Editing a nanobody against an LppX_LprAFG lipoprotein

Target, an LppX_LprAFG lipoprotein from a Chloroflexota bacterium: MGVRGFVPRVVAVALITACGSGGSASYEQTHSASQILADADLATISSRSYHVSIDETAESGPASAEVDVENGNVNGKIIESGIRTRIAHVNDQTFVYGSDLAQVLYLINPRLGDVVNSRAHDTWVLVPPEMWKTGFSTALDFRKMSSCLKRLSGVSKKGASTISGQEAVELDDPARSQFYIQIAAPHNYLRVVFRTSHGCATDATARSQMITWSQYGATFHITAPTGYADLKDLGAS

Starting nanobody: QVQLQESGGGLVQAGGSLRLSCAASGSTVSNSLVTWYRQAPGKQREWVATMLPRDGTNYASSVEGRFTLSRDNAKNTVYLQMNSLKPEDTAVYYCNLKKGFDSYWGQGTQVTVSS

Here is the predicted structure of the unmutated complex.
């Protein structure tokens, strides 16, 4: 089974004060690479909402994710070797869309897969909390990633660039990785590129990983599905 | 015990076709994720195509439109039809079957596309 969980954890609030300058010095010119990575780590800890796109390659095939994150709630999809899984994690409950869940179940419990496919194909299915805990919650743990990145040595500044219409500082490390951090406060990560396996990646086994954040501070209105089936009840029939 | 046997490889001219077979014993292909990989000399193994349980299919962008998966449940076999072959398709092709958390590999079959 190529299904490996992605895991979100969202914690913390911080106050960020931007200091405008009437001089000519830019954020990149006045801060070292270490200071810029520390600012991005702080922004990561205090982030409350964002959209994230993940693309990676691995021996087992390509994987990607597109998710909205808001105050510990998650809504989105993961694609692994072309296999889609739609997931919502809301108020500590985890839901997988029925037709996607059936595909996963065919690999481990085909009878339950057939039940889900016939009884819950077009609805969300509440799944056991173990599926979230063991499968999905770690892959989106960007606080661990950012803490790892700020401890890197040998990181150099490569100037400004534009990511999704926002100005960023590019930082490069010796391991052929690139980090793009918003020049404007609060200095969020906009993109991280690991071109080879990297210990700070959210999937350290990937051959490459690219993570792009957008829509910081958006309101996504992530709510639990209203018409869901419960996998426990489907398995009992 | 699950065993996989690939067959159907060989030498073919560019623009030609081959059909690879992955015949399984000890497990049912319709309840499994069956994936074709390939490895060219000096390169890392790359994903080619996946047959989902219950007949869904997904393809790498480099082969989409040229390669087609199919399944014969009576023979417990997944096929990879390869059309419009190019020299860059030259590789050893491996079948992988995944059921639950267990993964099984065949021995591979050589495909050589000459220009």
């Amino acid at each position: 089974m190529g299904v490996r969980g992605f895991v979100p954890r969202v914690v913390a609030v911080a106050l960020i004060t931007a200091c405008g300058s009437g001089g000519s010095a830019s954020y990149e010119q006045t801060h070292s690479a270490s200071q810029i990575l520390a600012d991005a780590d702080l922004a990561t800890i205090s982030s409350r909402s964002y959209h994230v796109s993940i693309d990676e390659t691995a021996e087992s095939g390509p994987a990607s994710a597109e998710v909205d994150v808001e105050n510990g709630n998650v809504n989105g999809k993961i694609i692994e070797s072309g296999i889609r899984t739609r997931i919502a994690h809301v108020n500590d409950q985890t839901f997988v869309y029925g037709s996607d869940l059936a595909q996963v179940l065919y690999l481990i419990n085909p009878r339950l897969g057939d039940v889900v496919n016939s009884r819950a194909h077009d609805t969300w299915v509440l799944v056991p909390p173990e599926m979230w805990k063991t499968g999905f919650s770690t892959a989106l743990d960007f606080r661990k990633m950012s803490s790892c990145l700020k401890r890197l040595s040998g990181v150099s500044k490569k100037g400004a660039s534009t990511i999704s219409g926002q100005e960023a500082v590019e930082l490069d490390d010796p391991a052929r990785s690139q980090f793009y951090i918003q020049i404007a406060a609060p200095h969020n990560y906009l993109r991280v590129v690991f071109r080879t396996s990297h210990g700070c990646a959210t999937d350290a086994t990937a051959r490459s990983q690219m993570i792009t954040w957008s829509q910081y501070g958006a309101t996504f209105h992530i709510t639990a599905p209203t018409g869901y089936a419960d996998l426990k009840d489907l398995g009992a029939s | 015990q699950v065993q996989l046997q690939e067959s159907g490889g060989g030498l073919v001219q560019a623009g030609g076709s081959l059909r690879l077979s992955c015949a399984a014993s000890g497990s049912t292909v319709s309840n499994s994720l069956v994936t074709w990989y390939r490895q060219a000399p000096g390169k890392q193994r790359e994903w080619v195509a996946t047959m989902l349980p219950r007949d869904g299919t997904n393809y790498a962008s480099s082969v989409e439109g040229r390669f087609t998966l199919s399944r014969d449940n009576a023979k417990n076999t997944v096929y990879l039809q390869m059309n419009s072959l190019k020299p860059e398709d030259t590789a050893v092709y491996y079948c992988n079957l995944k059921k639950g958390f267990d993964s099984y590999w065949g021995q591979g079959t050589q495909v050589t596309v000459s220009s």

The target site includes loop and strand residues Glu59 to Pro62 and Ser81 to Ile83, plus a helical patch bearing Tyr106, Leu107 and Asp114. The nanobody meets it with framework residues and its three binding loops, CDR1 to CDR3. Numbering runs sequentially along each chain and follows no antibody scheme. All structures and effects here are computational predictions, with no binding measured. Each design edits the parent sequence, meaning the best nanobody so far.

What happens with Ser32 to Leu in CDR1 and Gly100 to Trp in CDR3?

Result: Predicted affinity falls sharply. In the parent, Ser32 grazes target Leu107, and Gly100 forms a backbone-to-backbone hydrogen bond with it. The design cannot be placed reliably, but tryptophan may be too bulky for that close approach.

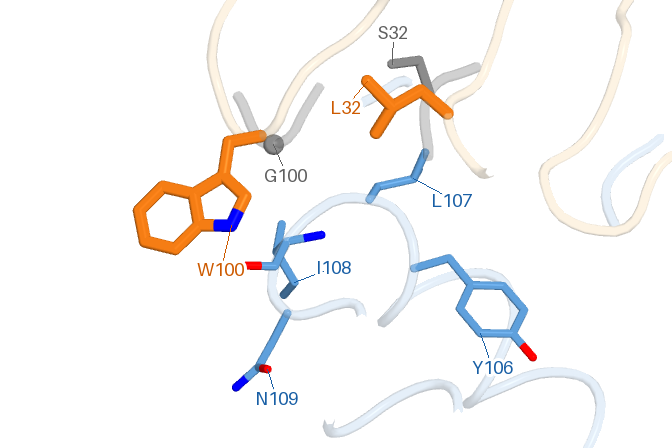
Gly100 to Trp and Ser32 to Leu, overlaid on the parent's pose, with old side chains gray, new ones orange, and target Tyr106 to Asn109 blue. The close-ups each come from a single predicted structure, whose polar contacts are dashed; the text follows the consensus of the predictions, so the two can differ.

What about Asn58 to Tyr in CDR2 with Lys99 to Val in CDR3?

Result: The design is inferior by the score. Asn58 rests against target Gly82 and hydrogen-bonds to its backbone, while Lys99 brushes target Leu107. A large ring may fit poorly against the Gly82 loop, though the new pose is uncertain.

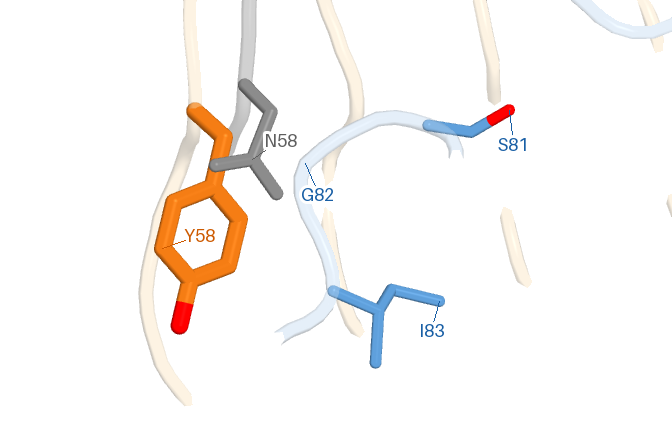
Asn58 to Tyr beside target Ser81, Gly82 and Ile83.

How do Leu52 to Trp and Pro53 to Ser, both in CDR2, fare?

Result: They are predicted to diminish binding. Leu52 lies against target Ile83, and Pro53 against target Tyr106 and Leu107. No dependable pose emerges; enlarging one nonpolar side chain and making its neighbour polar could spoil that fit.

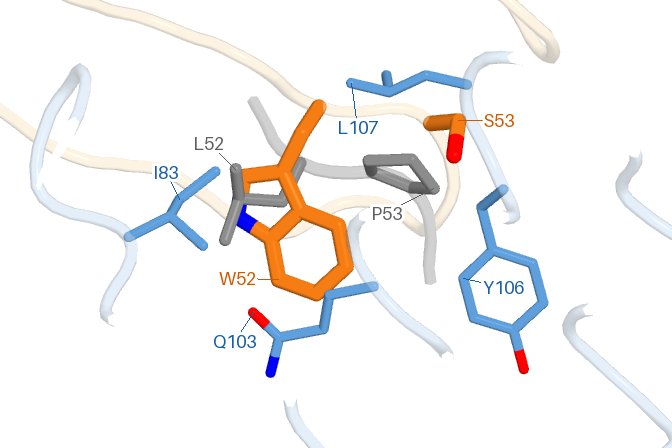
Leu52 to Trp and Pro53 to Ser near target Ile83, Tyr106 and Leu107.

What follows from Leu52 to Ala and Arg54 to Leu in the same loop?

Result: Predicted affinity falls. Arg54 leans on target Tyr106 and forms a salt bridge with target Asp114. The new contacts are uncertain, but leucine cannot pair charges, and alanine has less reach toward target Ile83.

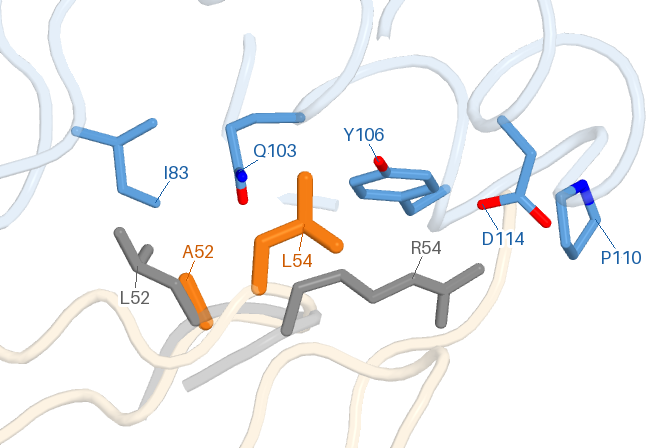
Arg54 to Leu and Leu52 to Ala, overlaid on the parent's pose, near target Ile83, Tyr106 and Asp114.

What do Asn31 to Leu in CDR1 and Arg54 to Ile do?

Result: This pair is inferior by the score. Asn31 only skims target Tyr106 and Leu107, so losing arginine's salt bridge seems the likelier cause, although there is no trustworthy pose to check.

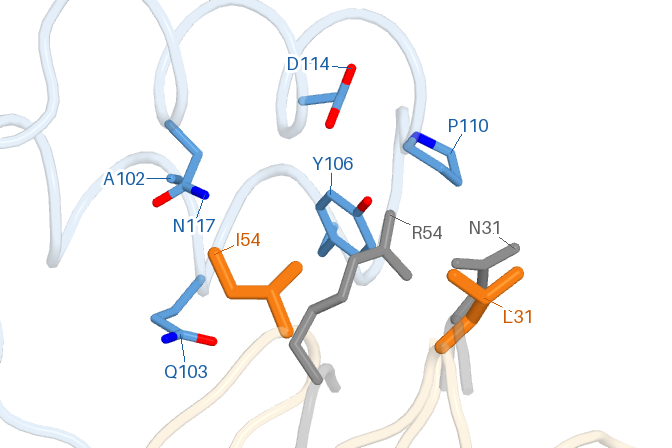
Arg54 to Ile and Asn31 to Leu near target Tyr106, Pro110 and Asp114.

How does CDR2 respond to Pro53 to Trp with Arg54 to Ser?

Result: Predicted affinity falls steeply. Both original residues press on target Tyr106, and their replacements cannot be located with confidence. Trading compact, rigid proline for a bulky ring while removing the positive charge plausibly disrupts the fit to the helical patch.

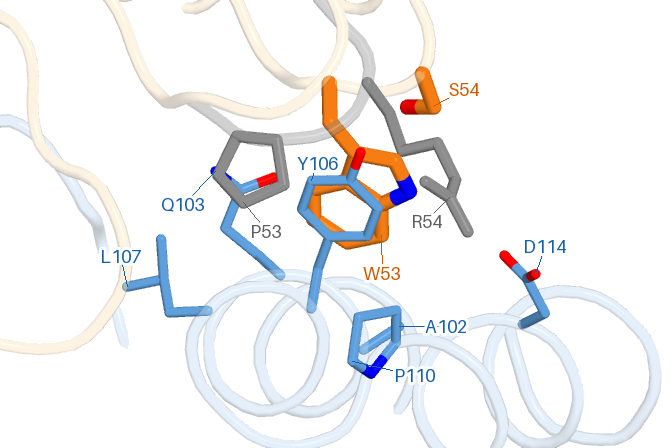
Pro53 to Trp and Arg54 to Ser near target Tyr106, Leu107 and Asp114.

What comes of Ser30 to Tyr in CDR1 and Asn58 to Ser?

Result: The design is superior by the score, and both edits enter the parent sequence. Ser58 keeps asparagine's packing and hydrogen bond with target Gly82, suggesting that a small polar side chain suffices. Position 30 has no lasting target contact before or after, and neither edit can be credited alone.

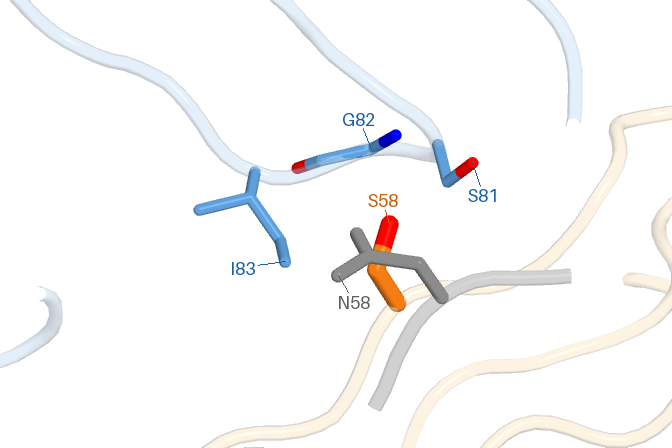
Asn58 to Ser beside target Ser81, Gly82 and Ile83.

What is the effect of Ser32 to Val with Gly100 to Asp?

Result: The edits are predicted to diminish binding greatly. Val32 grazes target Leu107 as serine does, but Asp100 loses the backbone hydrogen bond and merely brushes target Leu107 and Ile108. A charge may suit these nonpolar neighbours poorly. Elsewhere, binder Arg45 loses a salt bridge with target Glu59, binder Tyr37 trades packing on target Ser60 for a hydrogen bond to Ser81, and binder Phe101 gains contact with target Ile108.

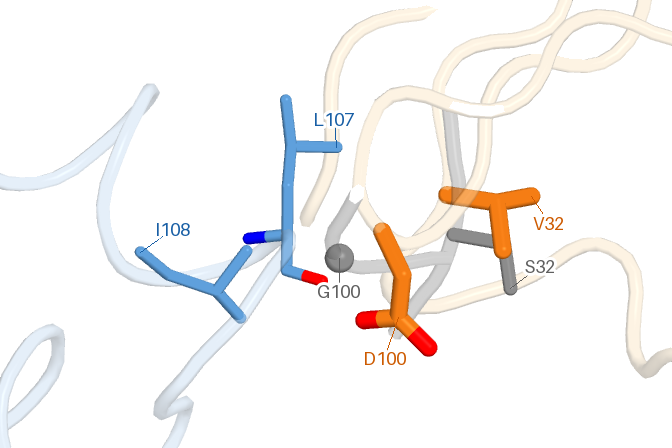
Gly100 to Asp and Ser32 to Val near target Leu107 and Ile108.

And if Ser32 to Val accompanies Arg54 to Ile?

Result: The design is far inferior by the score. Val32 still skims target Leu107. Ile54 settles against target Ala102, Gln103, Tyr106 and Asn117, with a hydrogen bond from its backbone to Gln103, yet this apparently fails to replace the salt bridge. Binder Phe101 gains packing on target Ile108, while binder Asn31 and Tyr37 lose theirs on target Pro110 and Ser60, respectively.

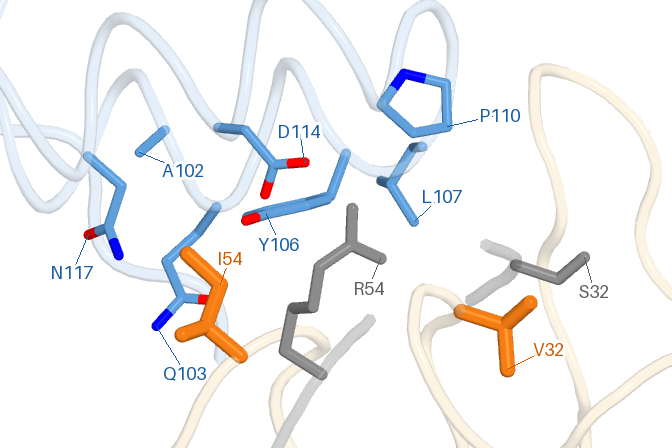
Arg54 to Ile and Ser32 to Val near target Gln103, Tyr106, Leu107 and Asp114.

What about Thr28 to Asp in CDR1 and Thr57 to Ser in CDR2?

Result: Predicted affinity rises, and both edits are carried forward. Neither position touches the target consistently, before or after, and binder Leu52 loses packing against target Gln103. The contacts do not explain the gain.

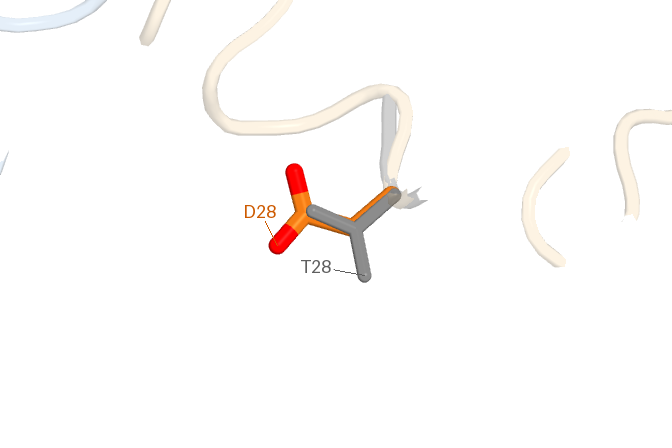
Thr28 to Asp, with no target residue close enough to draw.

How do Ser32 to Arg and, in CDR3, Phe101 to Tyr fare?

Result: They are predicted to diminish binding. Arg32, like serine, only brushes target Leu107, and neither ring at position 101 holds a steady contact. The added charge and hydroxyl find no clear partner, but the cause of the decline remains unclear.

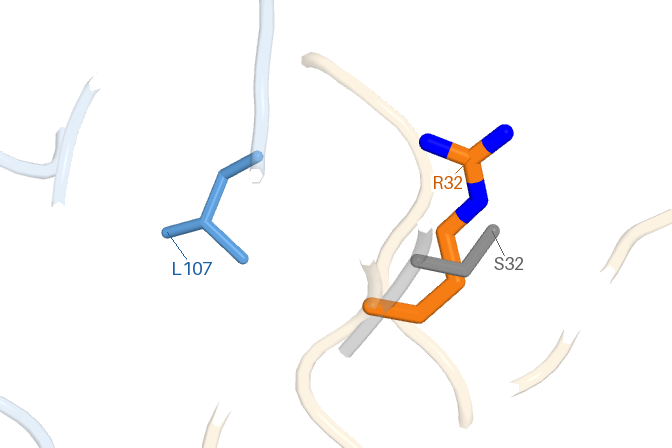
Ser32 to Arg beside target Leu107.

What happens with Phe101 to Gly and Asp102 to Gly in CDR3?

Result: The pair is predicted to boost binding and joins the parent sequence. Neither position steadily engages the target in either form, but binder Pro53 gains packing against target Gln103. A more flexible CDR3 might let the other loops settle closer.

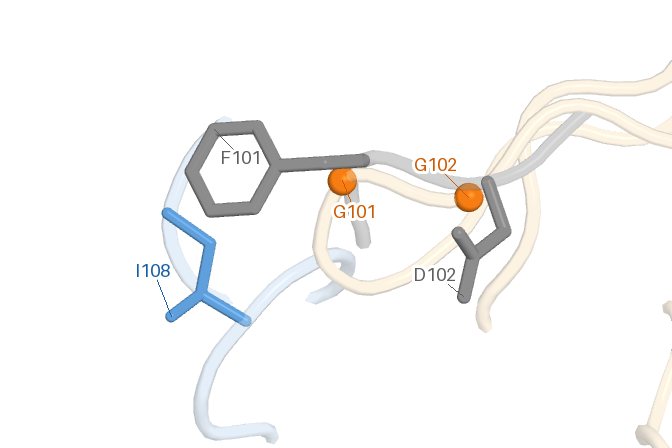
Phe101 to Gly and Asp102 to Gly near target Ile108.

What do Ser32 to Glu and Lys99 to Arg do?

Result: Predicted affinity falls sharply. Both parent residues lightly touch target Leu107. Larger charged groups may be awkward beside this nonpolar residue, though the design yields no reliable pose.

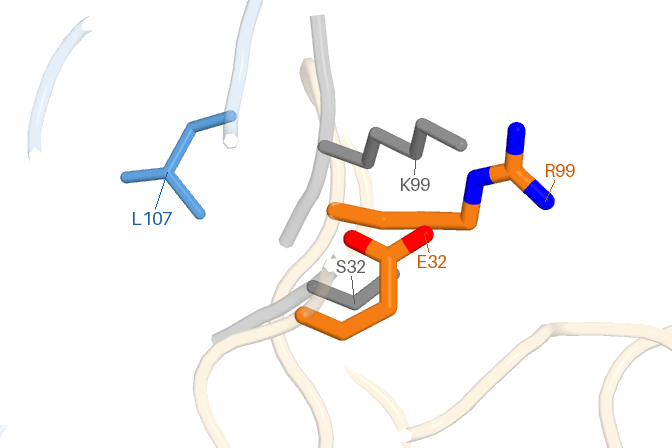
Ser32 to Glu and Lys99 to Arg beside target Leu107.

What follows from Leu33 to Tyr in CDR1 with Arg54 to Gly?

Result: By the score, this design is far inferior. Leu33 sits against target Ile83, where tyrosine may be too large, and glycine removes the side chain that reaches target Tyr106 and Asp114. The new arrangement is uncertain.

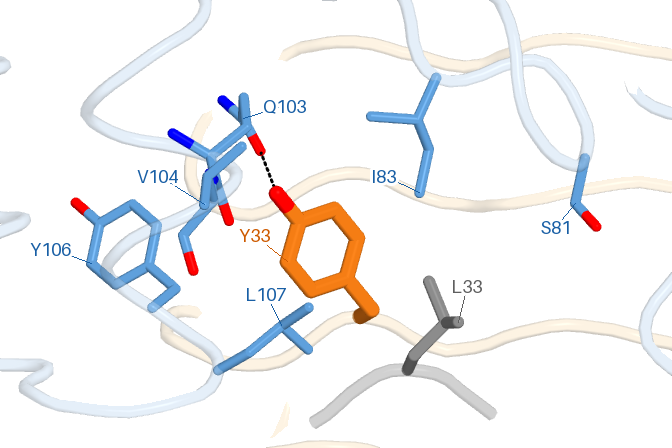
Leu33 to Tyr near target Ser81, Ile83, Val104 and Leu107.

The best design carries Thr28 to Asp, Ser30 to Tyr, Thr57 to Ser, Asn58 to Ser, Phe101 to Gly and Asp102 to Gly. It is far superior to the start by the score, and its interface is predicted with moderate confidence.

Final nanobody: QVQLQESGGGLVQAGGSLRLSCAASGSDVYNSLVTWYRQAPGKQREWVATMLPRDGSSYASSVEGRFTLSRDNAKNTVYLQMNSLKPEDTAVYYCNLKKGGGSYWGQGTQVTVSS

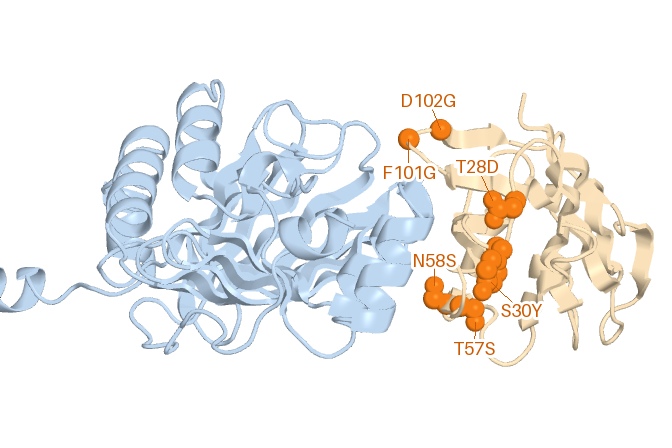
The final complex, with the target pale blue, the binder pale orange, and side chains that differ from the start as orange spheres.

For this target, the predictions favor keeping the central contacts and editing around them. At the helical patch, they favor compact binder Pro53 against target Gln103, Tyr106 and Leu107, positive binder Arg54 opposite target Asp114, and binder Gly100 for its backbone bond to target Leu107. Medium-sized nonpolar binder Leu33 and Leu52 suit the surface at target Ile83 and Gly82. In the framework, aromatic Tyr37 and Trp47 cover target Glu59 to Pro62, while Gln44 and Arg45 hydrogen-bond to target Arg207, though no edit tests these four.

The predictions also favor designs with a small polar residue at binder position 58 and glycines at 101 and 102. They disfavor those that replace Arg54, enlarge Ser32 or Gly100, or put large rings at 33, 52, 53 or 58. Because every edit comes paired with another, each single-position preference remains an inference.